# Designing a Nanobody Against a Rhodobacterales Nucleoside Triphosphate Pyrophosphohydrolase

The target is a nucleoside triphosphate pyrophosphohydrolase from Rhodobacterales, and the binder is a nanobody. Residues are numbered sequentially along each chain as shown.

Target sequence: MTTAQMTFNGAKLALFVGRRLLVIERDDFAHIPYPGHWDFPGGGREGQETPEACALRETREEVGLEVDVSAITWRQSYERRNGRVWFFAAHLPAQRERDIVLGDEGQGWALVTPQWYLDHPLAVPHFADYLRQYLAHADGHAGPKRICR

Starting nanobody sequence: EVQLQASGGGFVQPGGSLRLSCAASGYTSGFKLWGWFRQAPGKEREFVSAINTGSLGATYYADSVKGRFTISRDNSKNTVYLQMNSLRAEDTATYYCAPRYRGRNIFDADGYDYWGQGTQVTVSS

Co-folded model of the target and the binder:
């Protein structure tokens, strides 16, 4: 079974540039879902692409970053009312901040701490939940690194 | 081109209050967000607060001012305000407003293209 082993609607990427999370400010139009909320790079499936290819393509389109599939450290899918969505996490070196270029959609971008996102009233609630799950996983695997922070 | 007029600065004792305003004229359609930044002598321009111009009017604050400063706006006048309470010596700086049509990072001055002259806030000890 390939990585496209099931139907899915879209994919999102929790992308870390250094220690900070890259988030996109959604357009503030009253008619769209989650207007003005902070979103992750990602979007809907095109053609027959895999979930990873979907997330990485959308990241390139929305924030100008080429991210290799080998940078993905977490893969999880969730069943939503409108179908299955994928949530990935990936990490890039801090210097890649210089490469960020906002695409045609959204109001802007920011690099924030994970806690900033989790505490923000305009974080998309289910993406905050998914991020918590990733951080709990990463914290368990990164135990010794916490000593110096 | 857009023209930005910040005003309302002055001298105040610690614990006092000031209200800044910034009015935009010229090309003002399409603003997505207003930012307030400040710059003390010898330091880089730093983020203070921001407010979206859209229907939600989302607000953002630097940790150093949260709870003390309140940003607001009047879209019909193309004007943004910053109410500064419980002022401290470290708030002394020139305060700048800046609009963002599309930006890189809302917390970073590099994400803003247009700046006015600013207004001086001095909190005397």
């Amino acid at each position: 079974m390939t990585t496209a082993q099931m139907t899915f609607n879209g994919a999102k990427l929790a992308l870390f540039v250094g220690r900070r999370l890259l988030v996109i400010e959604r357009d503030d139009f009253a008619h769209i879902p989650y207007p003005g909320h902070w979103d992750f790079p990602g979007g809907g499936r095109e053609g027959q692409e895999t979930p990873e290819a979907c997330a990485l393509r959308e990241t390139r389109e929305e924030v100008g970053l080429e991210v290799d599939v080998s940078a993905i450290t977490w893969r999880q899918s969730y069943e939503r009312r409108n179908g299955r969505v994928w949530f990935f996490a990936a990490h890039l070196p801090a210097q890649r901040e210089r490469d960020i270029v906002l695409g045609d959609e959204g109001q802007g971008w920011a690099l924030v701490t994970p806690q900033w996102y989790l505490d923000h009233p305009l974080a998309v609630p289910h993406f905050a939940d998914y991020l918590r799950q990733y951080l709990a996983h990463a914290d368990g695997h990164a135990g010794p690194k916490r000593i110096c922070r | 081109e857009v023209q930005l007029q910040a005003s309302g600065g002055g001298f105040v004792q610690p614990g006092g209050s000031l209200r800044l305003s910034c009015a935009a004229s010229g090309y003002t359609s399409g603003f997505k967000l207003w930012g307030w930044f400040r710059q003390a002598p010898g330091k880089e321009r730093e983020f203070v607060s921001a407010i979206n111009t859209g229907s939600l009017g989302a607000t953002y604050y630097a940790d150093s001012v949260k709870g003390r400063f309140t940003i607001s706006r009047d879209n019909s006048k193309n004007t943004v305000y910053l109410q500064m309470n419980s002022l401290r010596a470290e708030d002394t700086a020139t305060y700048y407003c800046a609009p963002r049509y599309r930006g890189r990072n809302i917390f970073d001055a590099d994400g803003y293209d247009y700046w006015g002259q600013g207004t001086q806030v001095t909190v005397s000890s």

Every structure and every binding outcome below was computed; no laboratory affinity measurement supports any of them.

## Step 1: L56T

Scoring L56T suggested essentially unchanged binding to the target, so the starting design stayed the parent. Position 56 sits in CDR2. In the parent, L56 hydrogen-bonded to the target's D28 through its backbone, while its side chain lay against the target's L122. T56 kept the backbone bond, gave up L122, and turned to D28, adding a side-chain hydrogen bond and close packing there. A plausible reading is that polar contact with an acidic residue made up for the lost hydrophobic contact.

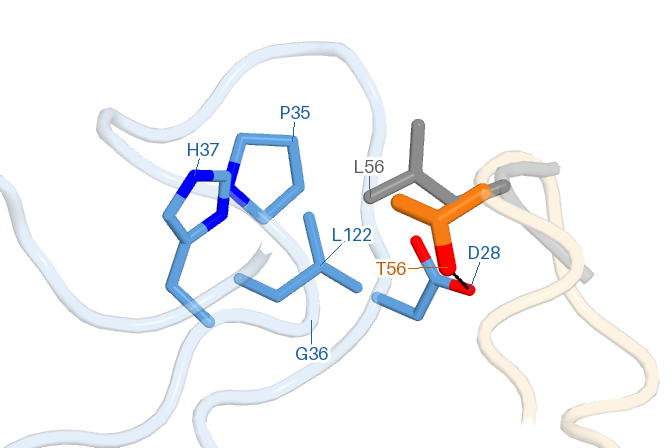
Close-up of L56T, with the old side chain in gray, the new one in orange, and the target's D28, P35, G36, H37 and L122 in blue. The close-ups each come from a single predicted structure, whose polar contacts are dashed; the description keeps to bonds found in a majority of the models.

## Step 2: K32N + L56G

The model said K32N + L56G strengthens the interface with the target, and the pair became the new parent. K32, in CDR1, had made only slight contact with the target's F29 and Q107; N32 made equally slight contact with Q107 alone. In CDR2, G56 lost both the backbone bond to D28 and the packing against L122, keeping only a glancing touch on D28. The neighboring S55 also lost its side-chain hydrogen bond to D28. On contacts alone this looks like a loss, so they don't explain the predicted gain, and the two mutations were not separated.

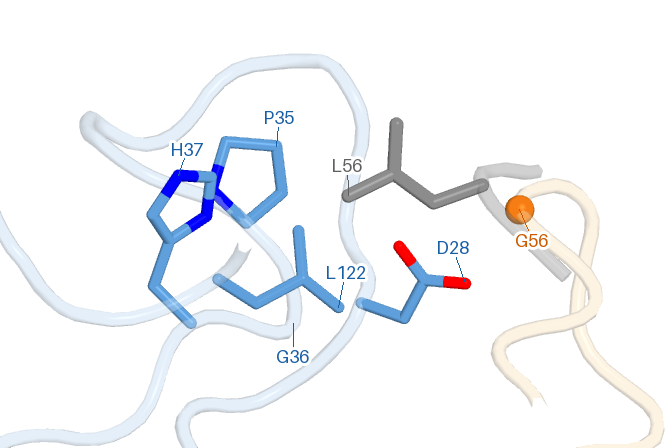
Close-up of L56G, with the target's D28, P35, G36, H37 and L122.

## Step 3: G30S + N32K

G30S + N32K appeared to impair binding to the target severely, and the parent was kept. Both positions are in CDR1. G30 had no lasting contact with the target, and N32 only brushed Q107. N32K restored the starting design's lysine, this time beside a new serine. The model could not place this variant reliably, so there are no new contacts to compare. With so little contact in the parent, the interface gives no clear reason for the large predicted drop, nor does it show which mutation mattered.

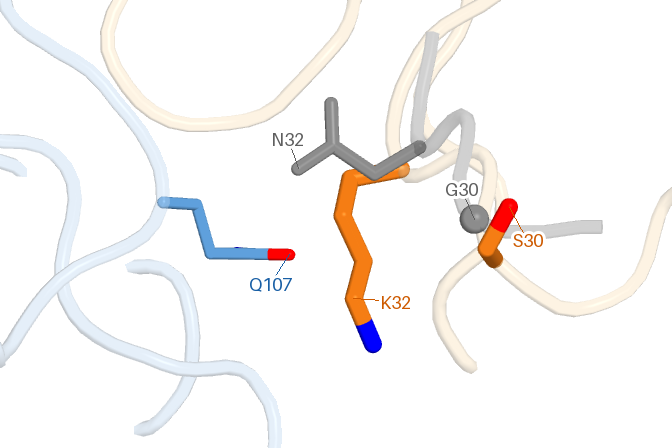
Close-up of N32K and G30S, with the target's Q107.

## Step 4: R100I + R104A + N105L

Scoring R100I + R104A + N105L suggested far poorer binding to the target, and the parent stayed in place. All three positions are in CDR3. R100 had formed a salt bridge with the target's E25, R104 had lightly touched G108 and W109, and N105 had packed against W109. No trustworthy pose emerged for the variant. Isoleucine carries no charge, so R100I must give up the salt bridge with E25, which probably contributed. The shares of the other two mutations remain unknown.

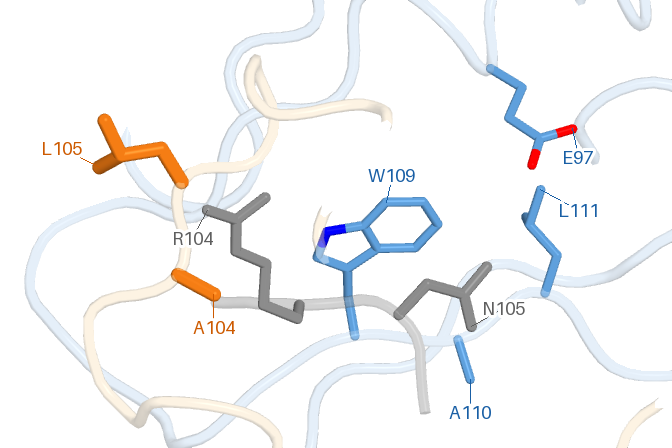
Close-up of N105L and R104A, with the variant laid onto the earlier design's pose and the target's E97, W109, A110 and L111 shown.

## Step 5: F107L

The model said F107L greatly weakens the interface with the target, so the parent was unchanged. F107, in CDR3, had rested against a hydrophobic patch on the target made of A110, V112 and W116. Leucine is hydrophobic too, but it is smaller and has no aromatic ring, and the model found no dependable placement for the variant. Because this mutation was made alone, the predicted loss belongs to it. The likely reason is that the patch, which includes a tryptophan, needs the bulk or the aromatic face of phenylalanine.

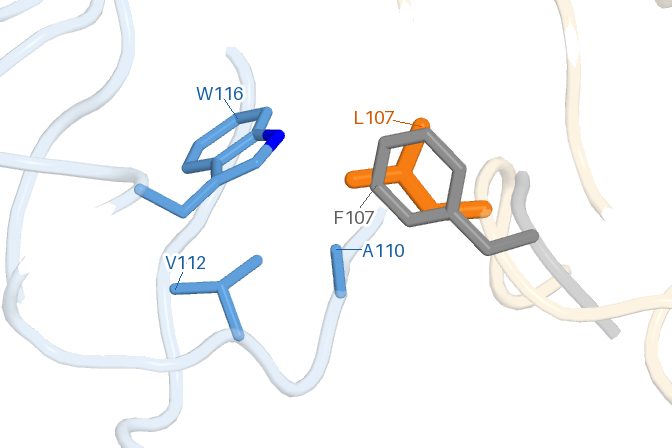
Close-up of F107L, with the target's A110, V112 and W116.

## Step 6: N52R

N52R appeared to impair binding to the target by a wide margin, and the parent was retained. N52, in CDR2, had hydrogen-bonded to the target's E25 through its side chain. On charge alone, arginine might look like an improvement opposite a glutamate. Yet the variant had no pose the model could trust. Arginine is much larger than asparagine, so it may simply be too big for this spot, where R100 already pairs with E25.

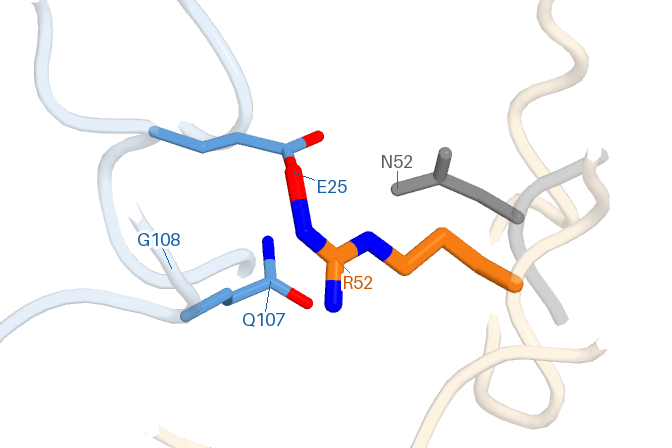
Close-up of N52R, with the target's E25, Q107 and G108.

## Step 7: N32V + R100V + R102I

Scoring N32V + R100V + R102I suggested much poorer binding to the target, leaving the parent as it was. N32 had only grazed Q107. In CDR3, R100 held its salt bridge with E25, while R102 packed against L102, D104 and Q107 and its side chain hydrogen-bonded to the backbone of G103, D104, E105 and G106. The variant could not be positioned with confidence. Valine and isoleucine side chains can form neither salt bridges nor hydrogen bonds, which probably explains much of the predicted loss, though the three mutations were tested only together.

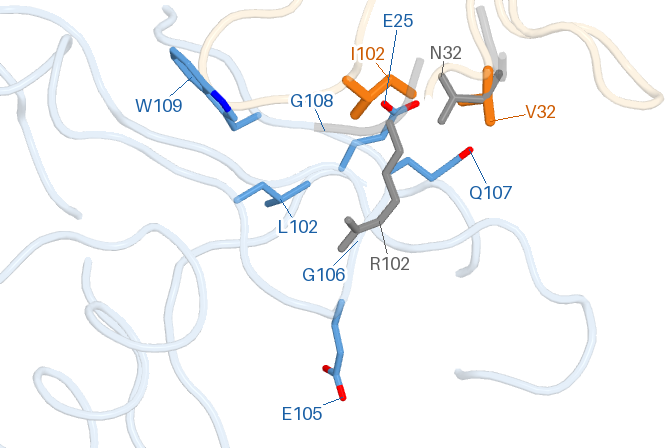
Close-up of R102I and N32V, with the variant laid onto the earlier design's pose and the target's E25, L102, E105, G106, Q107, G108 and W109 shown.

## Step 8: S55T + G56T + N105P

The model said S55T + G56T + N105P strengthens the interface with the target by a large margin, and all three mutations were carried forward in a new parent. T55 kept the backbone hydrogen bond to D28 that S55 had made. T56 replaced a glancing touch with a backbone bond, a side-chain bond and packing, all on D28. P105 still lay against W109, as N105 had. Elsewhere, R102 lost its packing on L102 and its bond to the backbone of E105. The fuller contact with D28 may have helped, but the trio was never split, so no single mutation can take the credit.

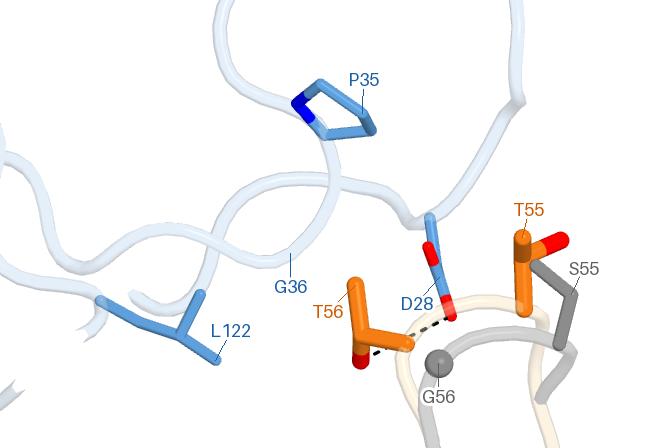
Close-up of G56T and S55T, with the target's D28, P35, G36 and L122.

## Step 9: Y101R + P105Y

Y101R + P105Y appeared to impair binding to the target badly, so the parent held. Y101, in CDR3, had lightly touched Q107; R101 had no steady contact. Y105 seemed to gain ground, packing against W109 and A110 and hydrogen-bonding through its side chain to the backbone of L111. R100 also picked up a bond to the backbone of Q107. Against that, N52 lost its hydrogen bond to Q107. The contacts don't account for so large a predicted drop, a reminder that more contacts need not mean a better score.

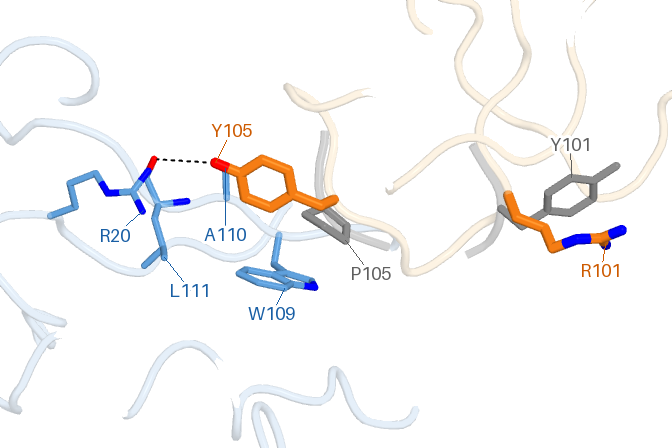
Close-up of P105Y and Y101R, with the target's R20, W109, A110 and L111.

## Step 10: N52R

Scoring N52R on the new parent suggested far poorer binding to the target, and the parent was kept. Here N52 had hydrogen-bonded to both E25 and Q107, one more partner than in the earlier test. Once again, arginine left the model without a credible pose. The same inference fits: the added positive charge did not make up for replacing a compact polar side chain with a long one.

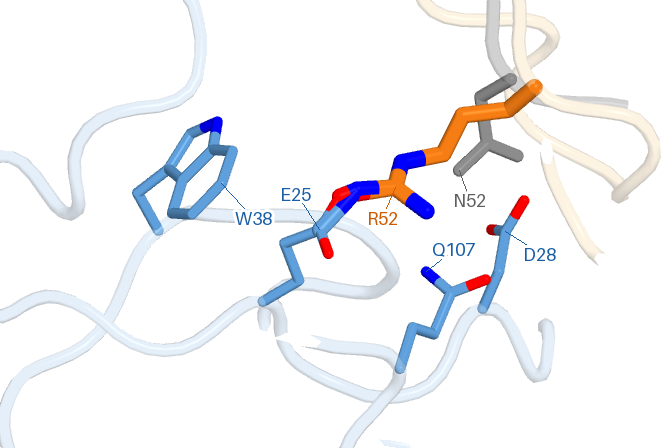
Close-up of N52R, with the target's E25, D28, W38 and Q107.

## Step 11: I106L

The model said I106L strengthens the interface with the target, and L106 joined the parent. Position 106 is in CDR3. Both I106 and L106 packed against the target's W38 and shared a backbone-to-backbone hydrogen bond with W109. The one recorded gain lay elsewhere: the side chain of T55 now hydrogen-bonded to D28. Isoleucine and leucine are equally large and both hydrophobic, so the local contacts don't show why leucine was preferred.

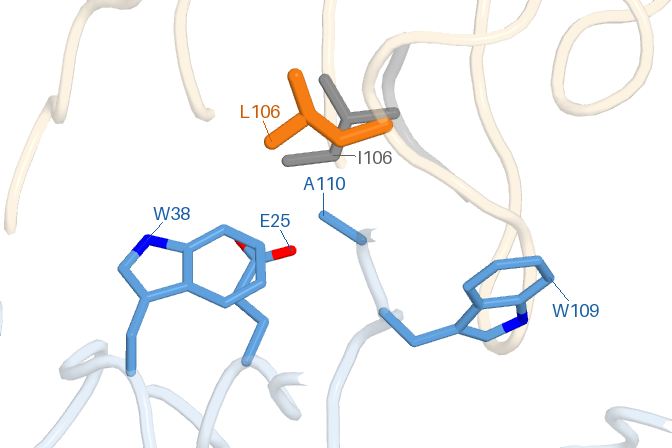
Close-up of I106L, with the target's E25, W38, W109 and A110.

## Step 12: N52R + A58Y + D113A

N52R + A58Y + D113A appeared to impair binding to the target heavily, and the parent stood. N52 had bonded to E25 and Q107, A58 in CDR2 had slightly touched L122, and D113 in CDR3 had no steady contact. The variant gave no reliable pose. N52R had already done badly alone in two earlier parents, so it probably contributed here, but this result says nothing separate about A58Y or D113A.

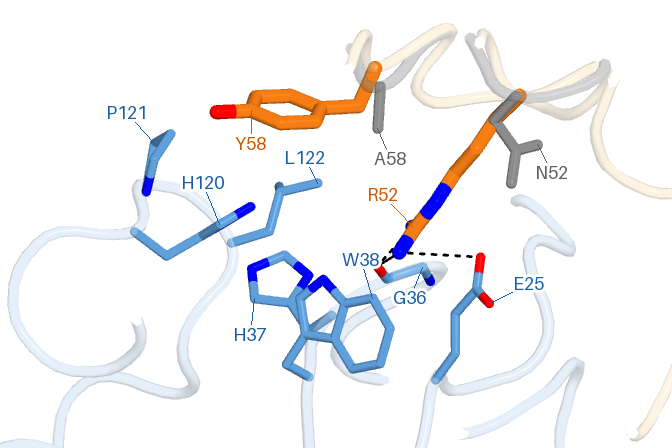
Close-up of N52R and A58Y, with the target's E25, G36, H37, W38, H120, P121 and L122.

## Step 13: P105L

Scoring P105L suggested much poorer binding to the target, so P105 stayed. This time the model did place the variant, and L105 still packed against W109 as the proline had. The only listed loss was the hydrogen bond from N52 to Q107. That may be part of the cost, but it seems a thin explanation for a large predicted drop. Contact with W109 is evidently not enough at this position.

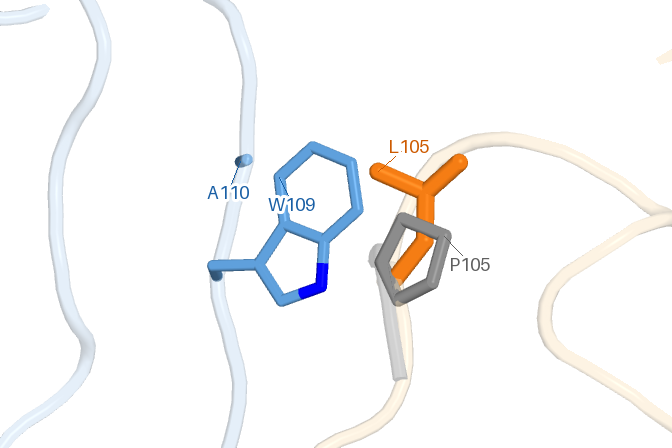
Close-up of P105L, with the target's W109 and A110.

## Step 14: A58Y + D113A

The model said A58Y + D113A greatly weakens the interface with the target, and the parent was unchanged. Y58 packed against P121 and L122, well beyond the faint touch of A58. D113 and A113 alike had no steady contact. Meanwhile N52 lost its hydrogen bonds to both E25 and Q107, and N32 exchanged a bond to the backbone of Q107 for one to its side chain. The bulky tyrosine may have gained its contacts at the expense of that polar network, though the pair was not separated.

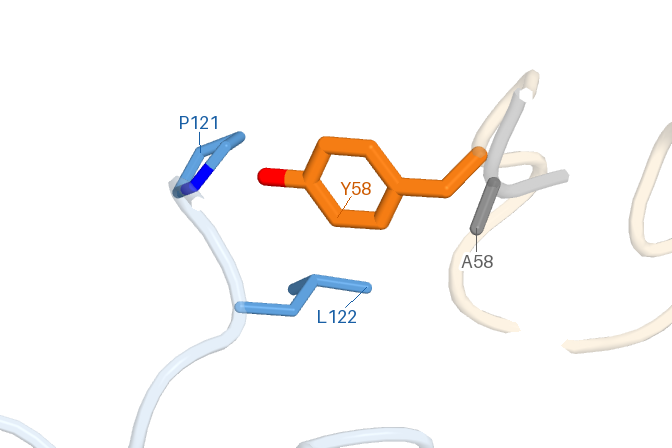
Close-up of A58Y, with the target's P121 and L122.

## Step 15: F31Y + N52R

F31Y + N52R appeared to impair binding to the target severely, leaving the parent in place. F31, in CDR1, had no steady contact, whereas N52 held E25 and Q107. The model again produced no pose worth interpreting. N52R is the likelier culprit given its record alone, but the effect of F31Y cannot be read from this pair.

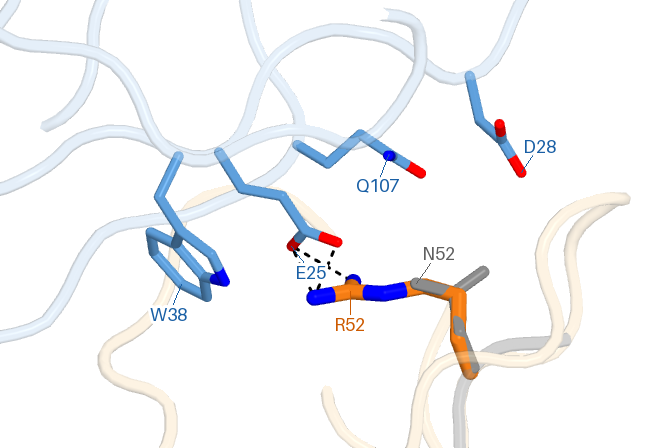
Close-up of N52R, with the target's E25, D28, W38 and Q107.

## Step 16: G54H + T55H + T56K

Scoring G54H + T55H + T56K suggested far poorer binding to the target, and the parent was retained. In CDR2, G54 had just touched D28, T55 had bonded to it through backbone and side chain, and T56 had bonded through its backbone and packed against it. The variant had no confident placement. Lysine's positive charge might have been expected to suit D28, but three larger side chains arrived together and may have crowded the site.

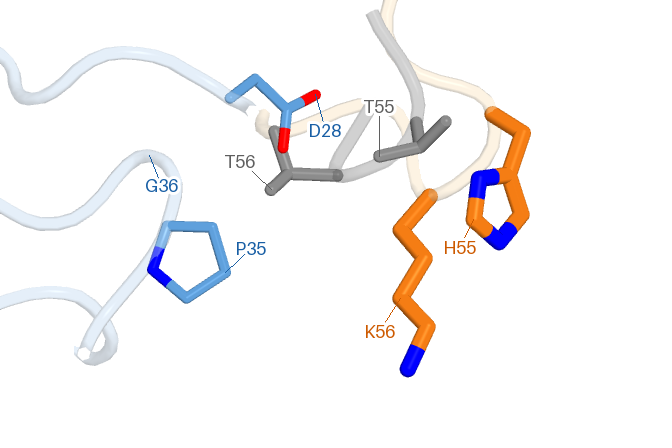
Close-up of T55H and T56K, with the variant laid onto the earlier design's pose and the target's D28, P35 and G36 shown.

## The Resulting Design

The best design was the parent from Step 11. It differs from the start by K32N, S55T, L56T, N105P and I106L, and its predicted binding is far better than the start's.

Final nanobody sequence: EVQLQASGGGFVQPGGSLRLSCAASGYTSGFNLWGWFRQAPGKEREFVSAINTGTTGATYYADSVKGRFTISRDNSKNTVYLQMNSLRAEDTATYYCAPRYRGRPLFDADGYDYWGQGTQVTVSS

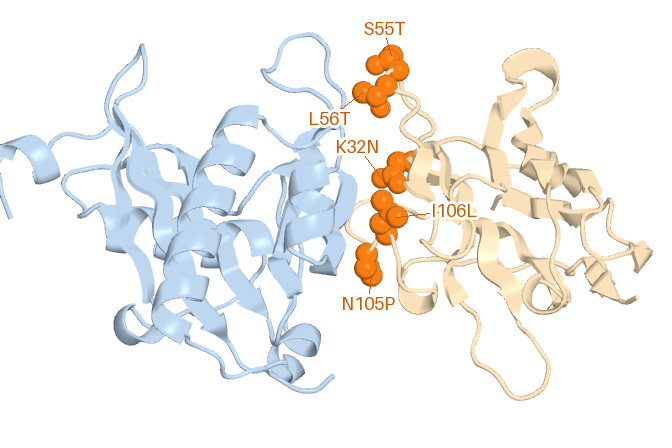
The whole final complex, with the target in pale blue, the binder in pale orange, and the side chains that differ from the start as orange spheres.

## What This Target Wants From a Binder

The predictions favor a compact, polar CDR2. Position 52 wants asparagine, which reaches E25 and Q107; arginine failed there twice on its own. Positions 55 and 56 suit small side chains, with threonine at both in the best design, facing D28. L56T alone changed little in the starting design, however, so threonine's value may depend on its surroundings. The large side chains tried at 54 to 56, and tyrosine at 58, did poorly, but only in combinations.

CDR3 appears to carry both charge and hydrophobic contact. Arginine at 100 pairs with E25, and arginine at 102 bonds to the backbone of the loop around G103 to G106. Uncharged replacements fared badly, though never one at a time. Position 107 wants phenylalanine against A110, V112 and W116, since leucine alone was costly. Position 106 favors leucine over isoleucine against W38. Position 105 favors proline over leucine beside W109, for reasons the contacts leave open.

Asparagine at 32 belongs to the best design, but its own effect was never isolated. The broader lesson is to protect the polar contacts with E25, Q107 and D28, keep the aromatic anchor at 107, and distrust bulk or charge added merely to gain contacts.